A binder for this site on human Toll-like receptor 5 (TLR5) faces a chemically mixed surface. Acidic side chains and an arginine sit among tryptophans and small residues, spread mostly over helices and loops. Covering the oily parts is generally favorable, but any charged group that loses its water in the process needs a new partner.

The target sequence was: YKYDAYLCFSSKDFTWVQNALLKHLDTQYSDQNRFNLCFEERDFVPGENRIANIQDAIWNSRKIVCLVSRHFLRDGWCLEAFSYAQGRCLSDLNSALIMVVVGSLSQYQLMKHQSIRGFVQKQQYLRWPEDLQDVGWFLHKLSQQI

The starting nanobody was: EVQLVESGGGLVQPGGSLRLSCAASGFTFTFYYMGWFRQAPGQEREFVALISFKSGGTLYSDSAKGRFTISRDNAKNTVYLQMNSLKPEDTGVYFCAAVEKMYDLEQEYDYWGQGTQVTVSS

Co-folded model of the target and the binder:
Amino acid sequence: YKYDAYLCFSSKDFTWVQNALLKHLDTQYSDQNRFNLCFEERDFVPGENRIANIQDAIWNSRKIVCLVSRHFLRDGWCLEAFSYAQGRCLSDLNSALIMVVVGSLSQYQLMKHQSIRGFVQKQQYLRWPEDLQDVGWFLHKLSQQI
Amino acid sequence: EVQLVESGGGLVQPGGSLRLSCAASGFTFTFYYMGWFRQAPGQEREFVALISFKSGGTLYSDSAKGRFTISRDNAKNTVYLQMNSLKPEDTGVYFCAAVEKMYDLEQEYDYWGQGTQVTVSS
């Protein structure tokens, strides 16, 4: 695989993703970090078809990490990317797709979205911690799943 | 349109108390962390208090601990700051702020109020 993981998130979440995740996980942000990550704002080819870029990122990455926020759930491209990743993961028994919930989203609110419902029903997701004291433990846990 | 409107500021003597309020509209209040910041003239804005979208999760600056209490009323879409034992160094403009996703106390917040003046002098 070209990448350890593709991070799929809404462009409206980029500043959060950069400060919460990329600075701690991505080798291009620090040589102390563990993973060669892929994300749209850095790694997509400008002027290429967006679907093609998403499909290439999914197939060239060992893991797919979907950062499910309210912005993600309102973004048709993010939901399509989740569905594409599930299609790839069916041959791998869904082991490659990691769902991370960010923000005040209940399981009831998540269940309203058909694209993610299977993961939500099985409680097959991580939740970004409400308390800042738990962020270090969460980053360790996420790193173990990648 | 999102609005955060602070009130309850004023002039108070050292040792006195004030209760600040911040009325929120234009967004789903229960999805947001709410915070109070303050800024004295010629100084940078500094963190005072934060309350999570669950009412039990609070954080305070060292200067606010033991004297100030943040609370929220989700039915009224309002966050409060009860300030007791006020000192002249508490003088400044107090700002309400809201953010949905938290990674650091002094991050960029999604929304800010216009501020309310608190003056502590004899």

Residues are numbered sequentially along each chain, not by an antibody scheme. Every structure and outcome here came from computation, and none from a laboratory measurement.

## Mutant 1: S52N

S52N, in the binder's CDR2 loop, left predicted affinity about level. The serine had rested against target E130 and hydrogen-bonded to it, whereas the longer asparagine bonded to neighboring D131. Trading one acidic partner for another was apparently an even exchange, and the starting design remained the running best.

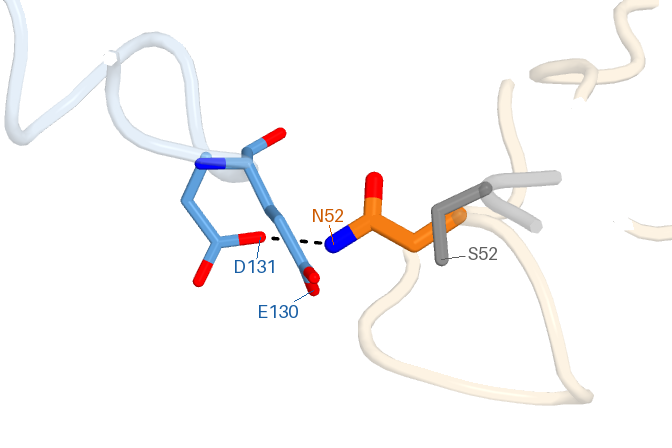
S52N beside target E130 and D131, with the old side chain in gray, the new one in orange and target residues in blue. These views use one predicted model apiece and draw its polar contacts as dashes; only those that persist from model to model count as bonds in the text.

## Mutant 2: S55G

S55G, also in CDR2, brought a predicted gain and became the running best. Neither residue made a lasting contact with TLR5, so the contacts do not explain the result. Glycine allows backbone angles that other residues find costly, which may have helped the loop settle.

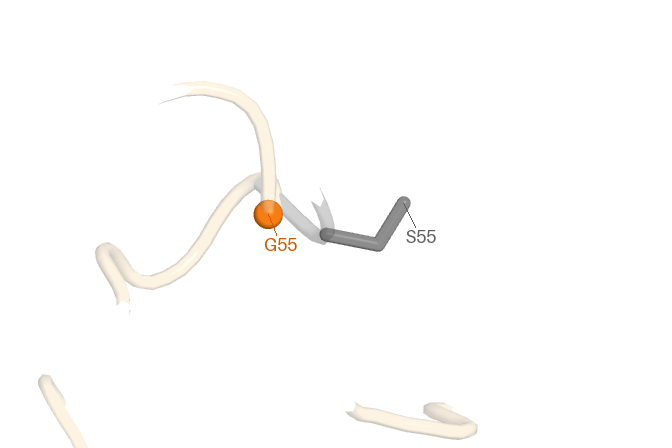
S55G, with no target residue near enough to be drawn.

## Mutant 3: E100Q

With E100Q in CDR3, predicted affinity fell sharply. The glutamate had formed a salt bridge with R70, in a target helix. Glutamine has nearly the same shape but no charge, which suggests that the charge mattered. The mutant could not be placed reliably on TLR5, so its contacts are unknown.

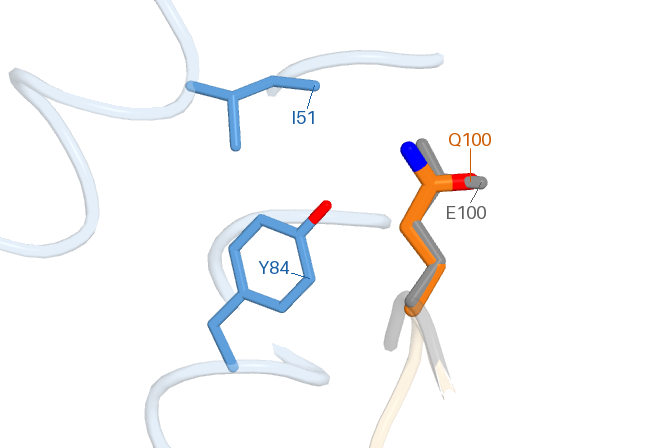
E100Q, with the old binder laid onto the new pose and target I51 and Y84 drawn.

## Mutant 4: E100N

E100N also produced a large predicted loss, again without a trustworthy binding arrangement. Asparagine is both neutral and shorter than the glutamate that had paired with target R70. The two amides together pointed to a need for negative charge here, and the running best kept E100.

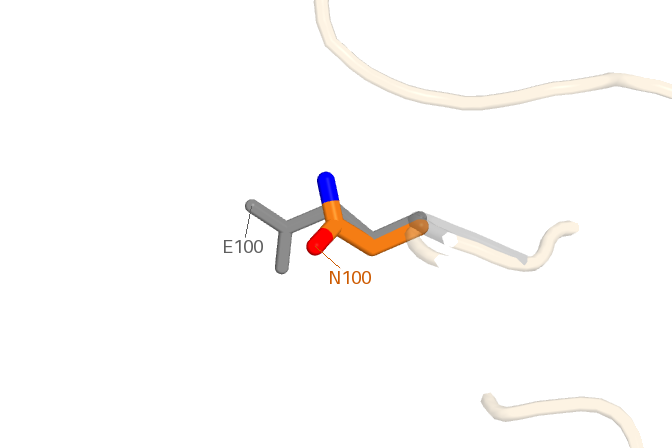
E100N, with the old binder laid onto the new pose and no target residue close enough to show.

## Mutant 5: T30A

T30A, in CDR1, made little difference to predicted binding and was not kept. Threonine and alanine both only grazed target S104. The salt bridge from binder E100 to target R70 also disappeared in this model, a caution that this one contact may not fully explain the glutamate's value.

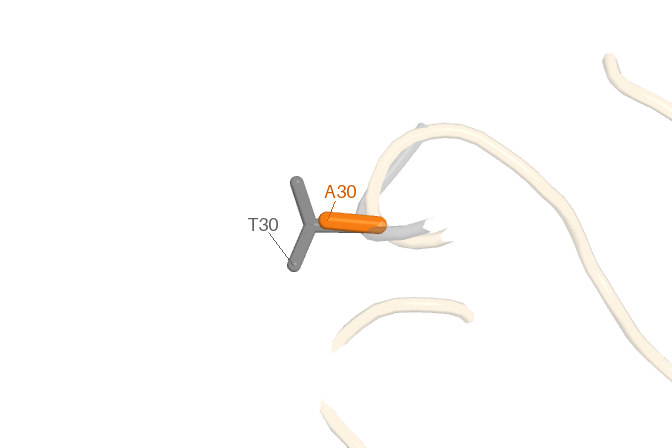
T30A, with no target residue within drawing range.

## Mutant 6: S52R+F53K

The CDR2 pair S52R+F53K was predicted to diminish binding. Binder R52 formed a salt bridge with target D131 but gave up the serine's hold on E130. Binder K53 hydrogen-bonded to target S104, where the phenylalanine had lain against both S104 and E130.

Contacts in CDR1 shifted too, with binder F31 moving from target R70 to S104. Positive charges look attractive beside an acidic loop, but here they may not have repaid the lost ring and hydrogen bond. Neither change was carried forward.

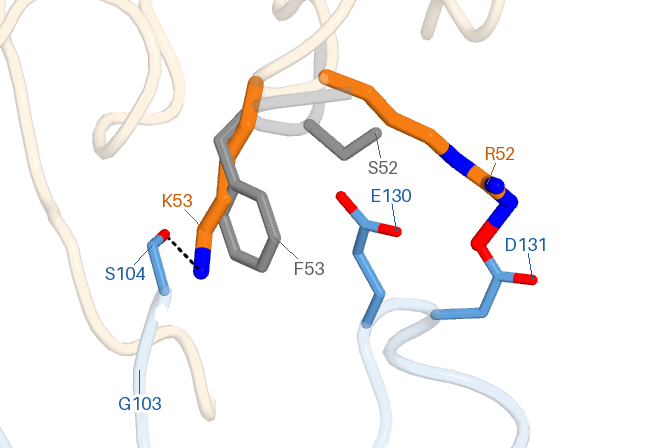
S52R+F53K with target G103, S104, E130 and D131.

## Mutant 7: T30H+Y33K

Predicted affinity dropped steeply with T30H+Y33K, and the pair was discarded. Binder Y33 had leaned on target E130 and hydrogen-bonded to its backbone, while T30 was marginal. Losing the tyrosine is the more plausible cause, but the changes came together and the mutant's placement was too uncertain to interpret.

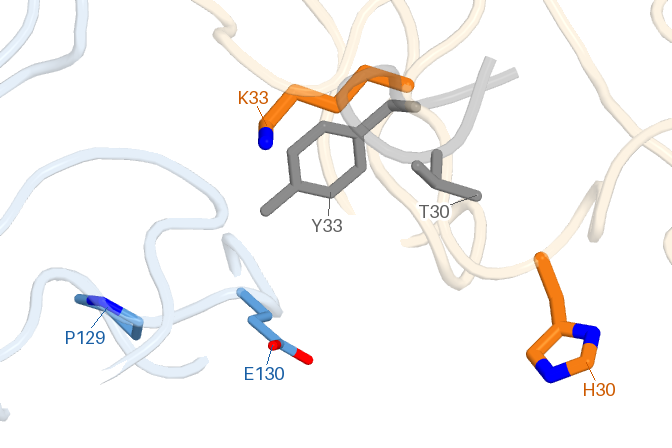
T30H+Y33K with target P129 and E130.

## Mutant 8: T30S+K54S

T30S+K54S was predicted to boost binding, and both changes joined S55G in the running best. Binder position 30 still only brushed target S104. At position 54, serine kept the backbone hydrogen bond to target E130 and replaced the lysine's packing with a side-chain hydrogen bond.

Elsewhere, binder L59 reached target Q133, and binder Y103 lost its hydrogen bond to target N19. A short hydroxyl donor suiting E130 is a reasonable explanation for the gain, although K54S was never tested alone.

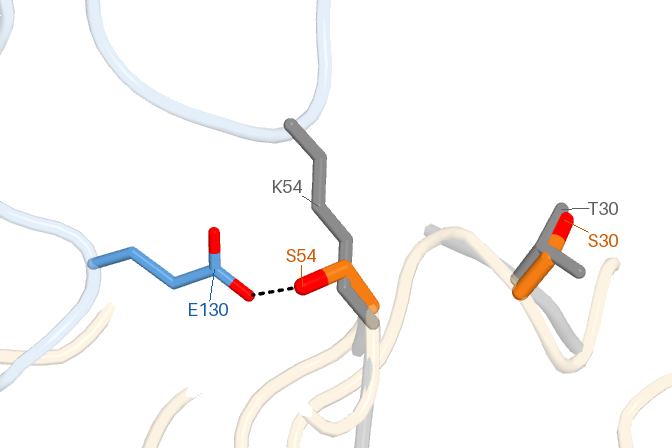
T30S+K54S with target E130.

## Mutant 9: G56N

Predicted binding held steady with G56N. Like the glycine, this CDR2 asparagine barely reached target E130, so its amide seemed to add nothing useful. The running best retained glycine.

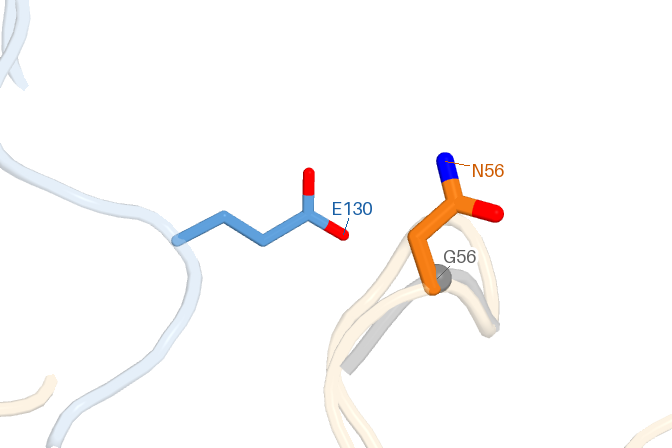
G56N near target E130.

## Mutant 10: G57S

Predicted affinity rose with G57S, which was carried forward. The glycine had made no consistent contact, but the serine nestled against target D131. A small side chain probably filled spare room and extended CDR2's coverage of the acidic loop.

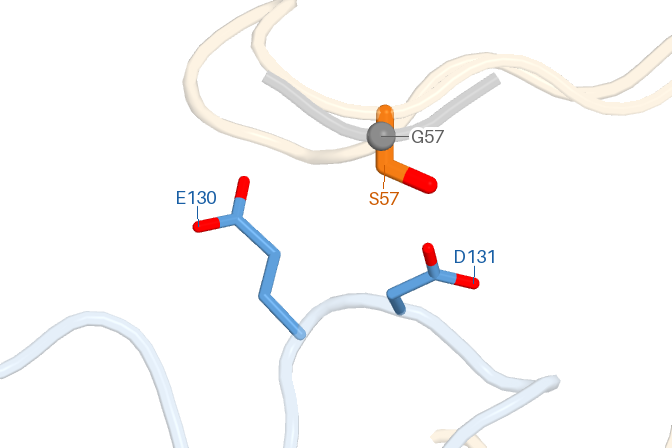
G57S with target E130 and D131.

## Mutant 11: F53W

F53W gave neither a predicted gain nor a loss. Tryptophan covered the same target residues as phenylalanine: G103, S104 and E130. Binder F31 picked up contacts with target S104 and Q109, and binder S57 hydrogen-bonded to target D131, without a net benefit. The smaller ring seemed sufficient and stayed.

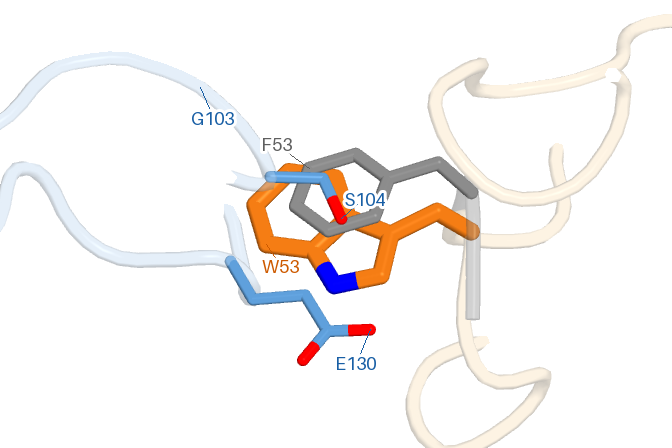
F53W with target G103, S104 and E130.

## Mutant 12: F53H+K101N

F53H+K101N led to a predicted loss and was set aside. The histidine gained a hydrogen bond to target E130 but no longer touched G103. In CDR3, asparagine kept the lysine's contact with target W16 while losing V102 and the salt bridge to D13.

Binder L59 also slipped off target L132 and Q133, and binder M102 lost a backbone hydrogen bond to target W16. The two smaller residues may have filled the site less well, though their effects cannot be separated.

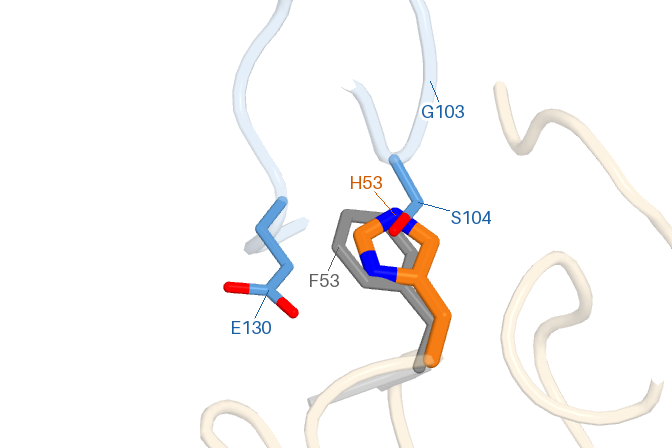
F53H with target G103, S104 and E130.

## Mutant 13: G56H+Y103H

Predicted affinity fell with G56H+Y103H, leaving the running best unchanged. Binder position 56 stayed at the fringe of target E130. In CDR3, Y103 had spanned target W16, N19 and A20, but histidine reached only the last two.

Lost aromatic contact with W16 is a plausible cause. However, binder S52 also lost its hydrogen bond to target E130, among other shifts, so a disturbed CDR2 could have contributed.

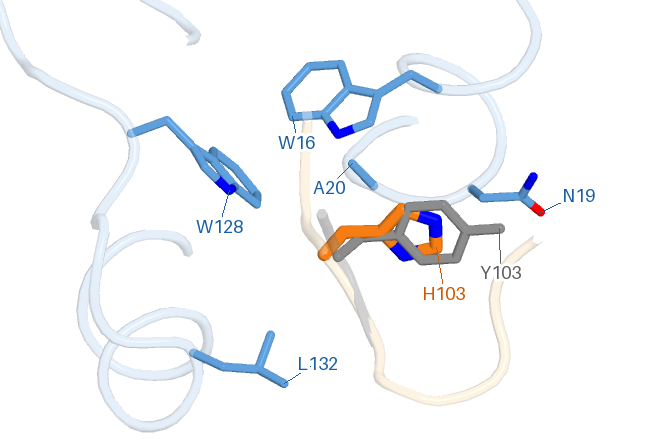
Y103H with target W16, N19, A20, W128 and L132.

## Mutant 14: F53Y+K101Y

F53Y+K101Y delivered a predicted gain and became the running best. Binder Y53 touched the same residues as the phenylalanine had. Binder Y101 gave up the salt bridge to target D13, kept W16 and V102, spread onto S69 and G103, and hydrogen-bonded to the backbone of R70. Binder Y103 also regained its bond to target N19.

A broad ring with a polar tip may suit this partly oily patch better than lysine does. The contacts point to position 101, but no mutant isolated that change.

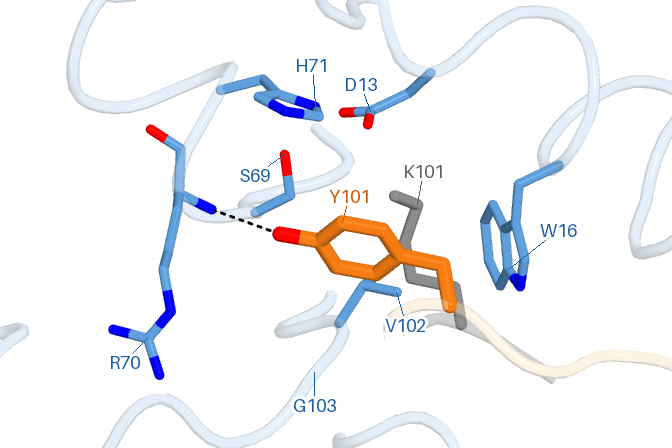
K101Y with target D13, W16, S69, R70, H71, V102 and G103.

## What this target wants

The best design overall carried T30S+F53Y+K54S+S55G+G57S+K101Y. It showed a large predicted gain over the start, with a confidently modelled interface.

Its sequence was: EVQLVESGGGLVQPGGSLRLSCAASGFTFSFYYMGWFRQAPGQEREFVALISYSGGSTLYSDSAKGRFTISRDNAKNTVYLQMNSLKPEDTGVYFCAAVEYMYDLEQEYDYWGQGTQVTVSS

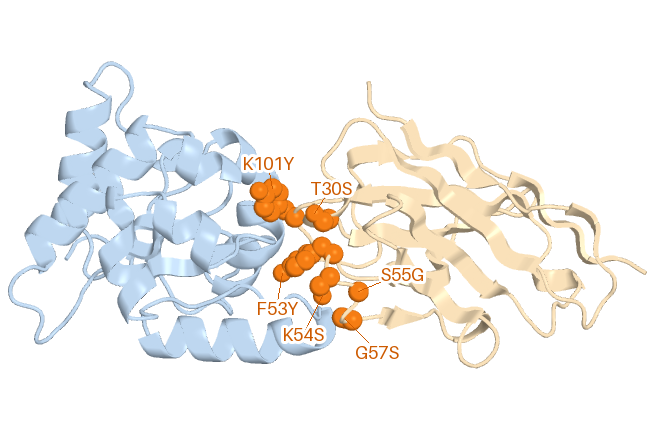
The whole final complex, with TLR5 in pale blue, the binder in pale orange and side chains that differ from the start as orange spheres.

Around target E130 and D131, the predictions favor neutral hydroxyl groups: binder Y33 and small serines at 52, 54 and 57, with glycine at 55. They also favor an aromatic ring at 53, where phenylalanine, tryptophan and tyrosine all covered target G103, S104 and E130. Binder positions 30 and 56 contributed little direct contact.

In CDR3, the predictions favor glutamate at 100, facing target R70 alongside F31 from CDR1, and tyrosines at 101 and 103 against target W16. Binder L59, M102 and L105 supplied hydrophobic cover for target L132, though they were never varied.

Above all, the predictions argue against swapping binder E100 for a neutral amide. With less certainty, because those changes came in pairs, they disfavor positive charges at 33, 52 and 53, and smaller polar replacements at 53, 101 and 103.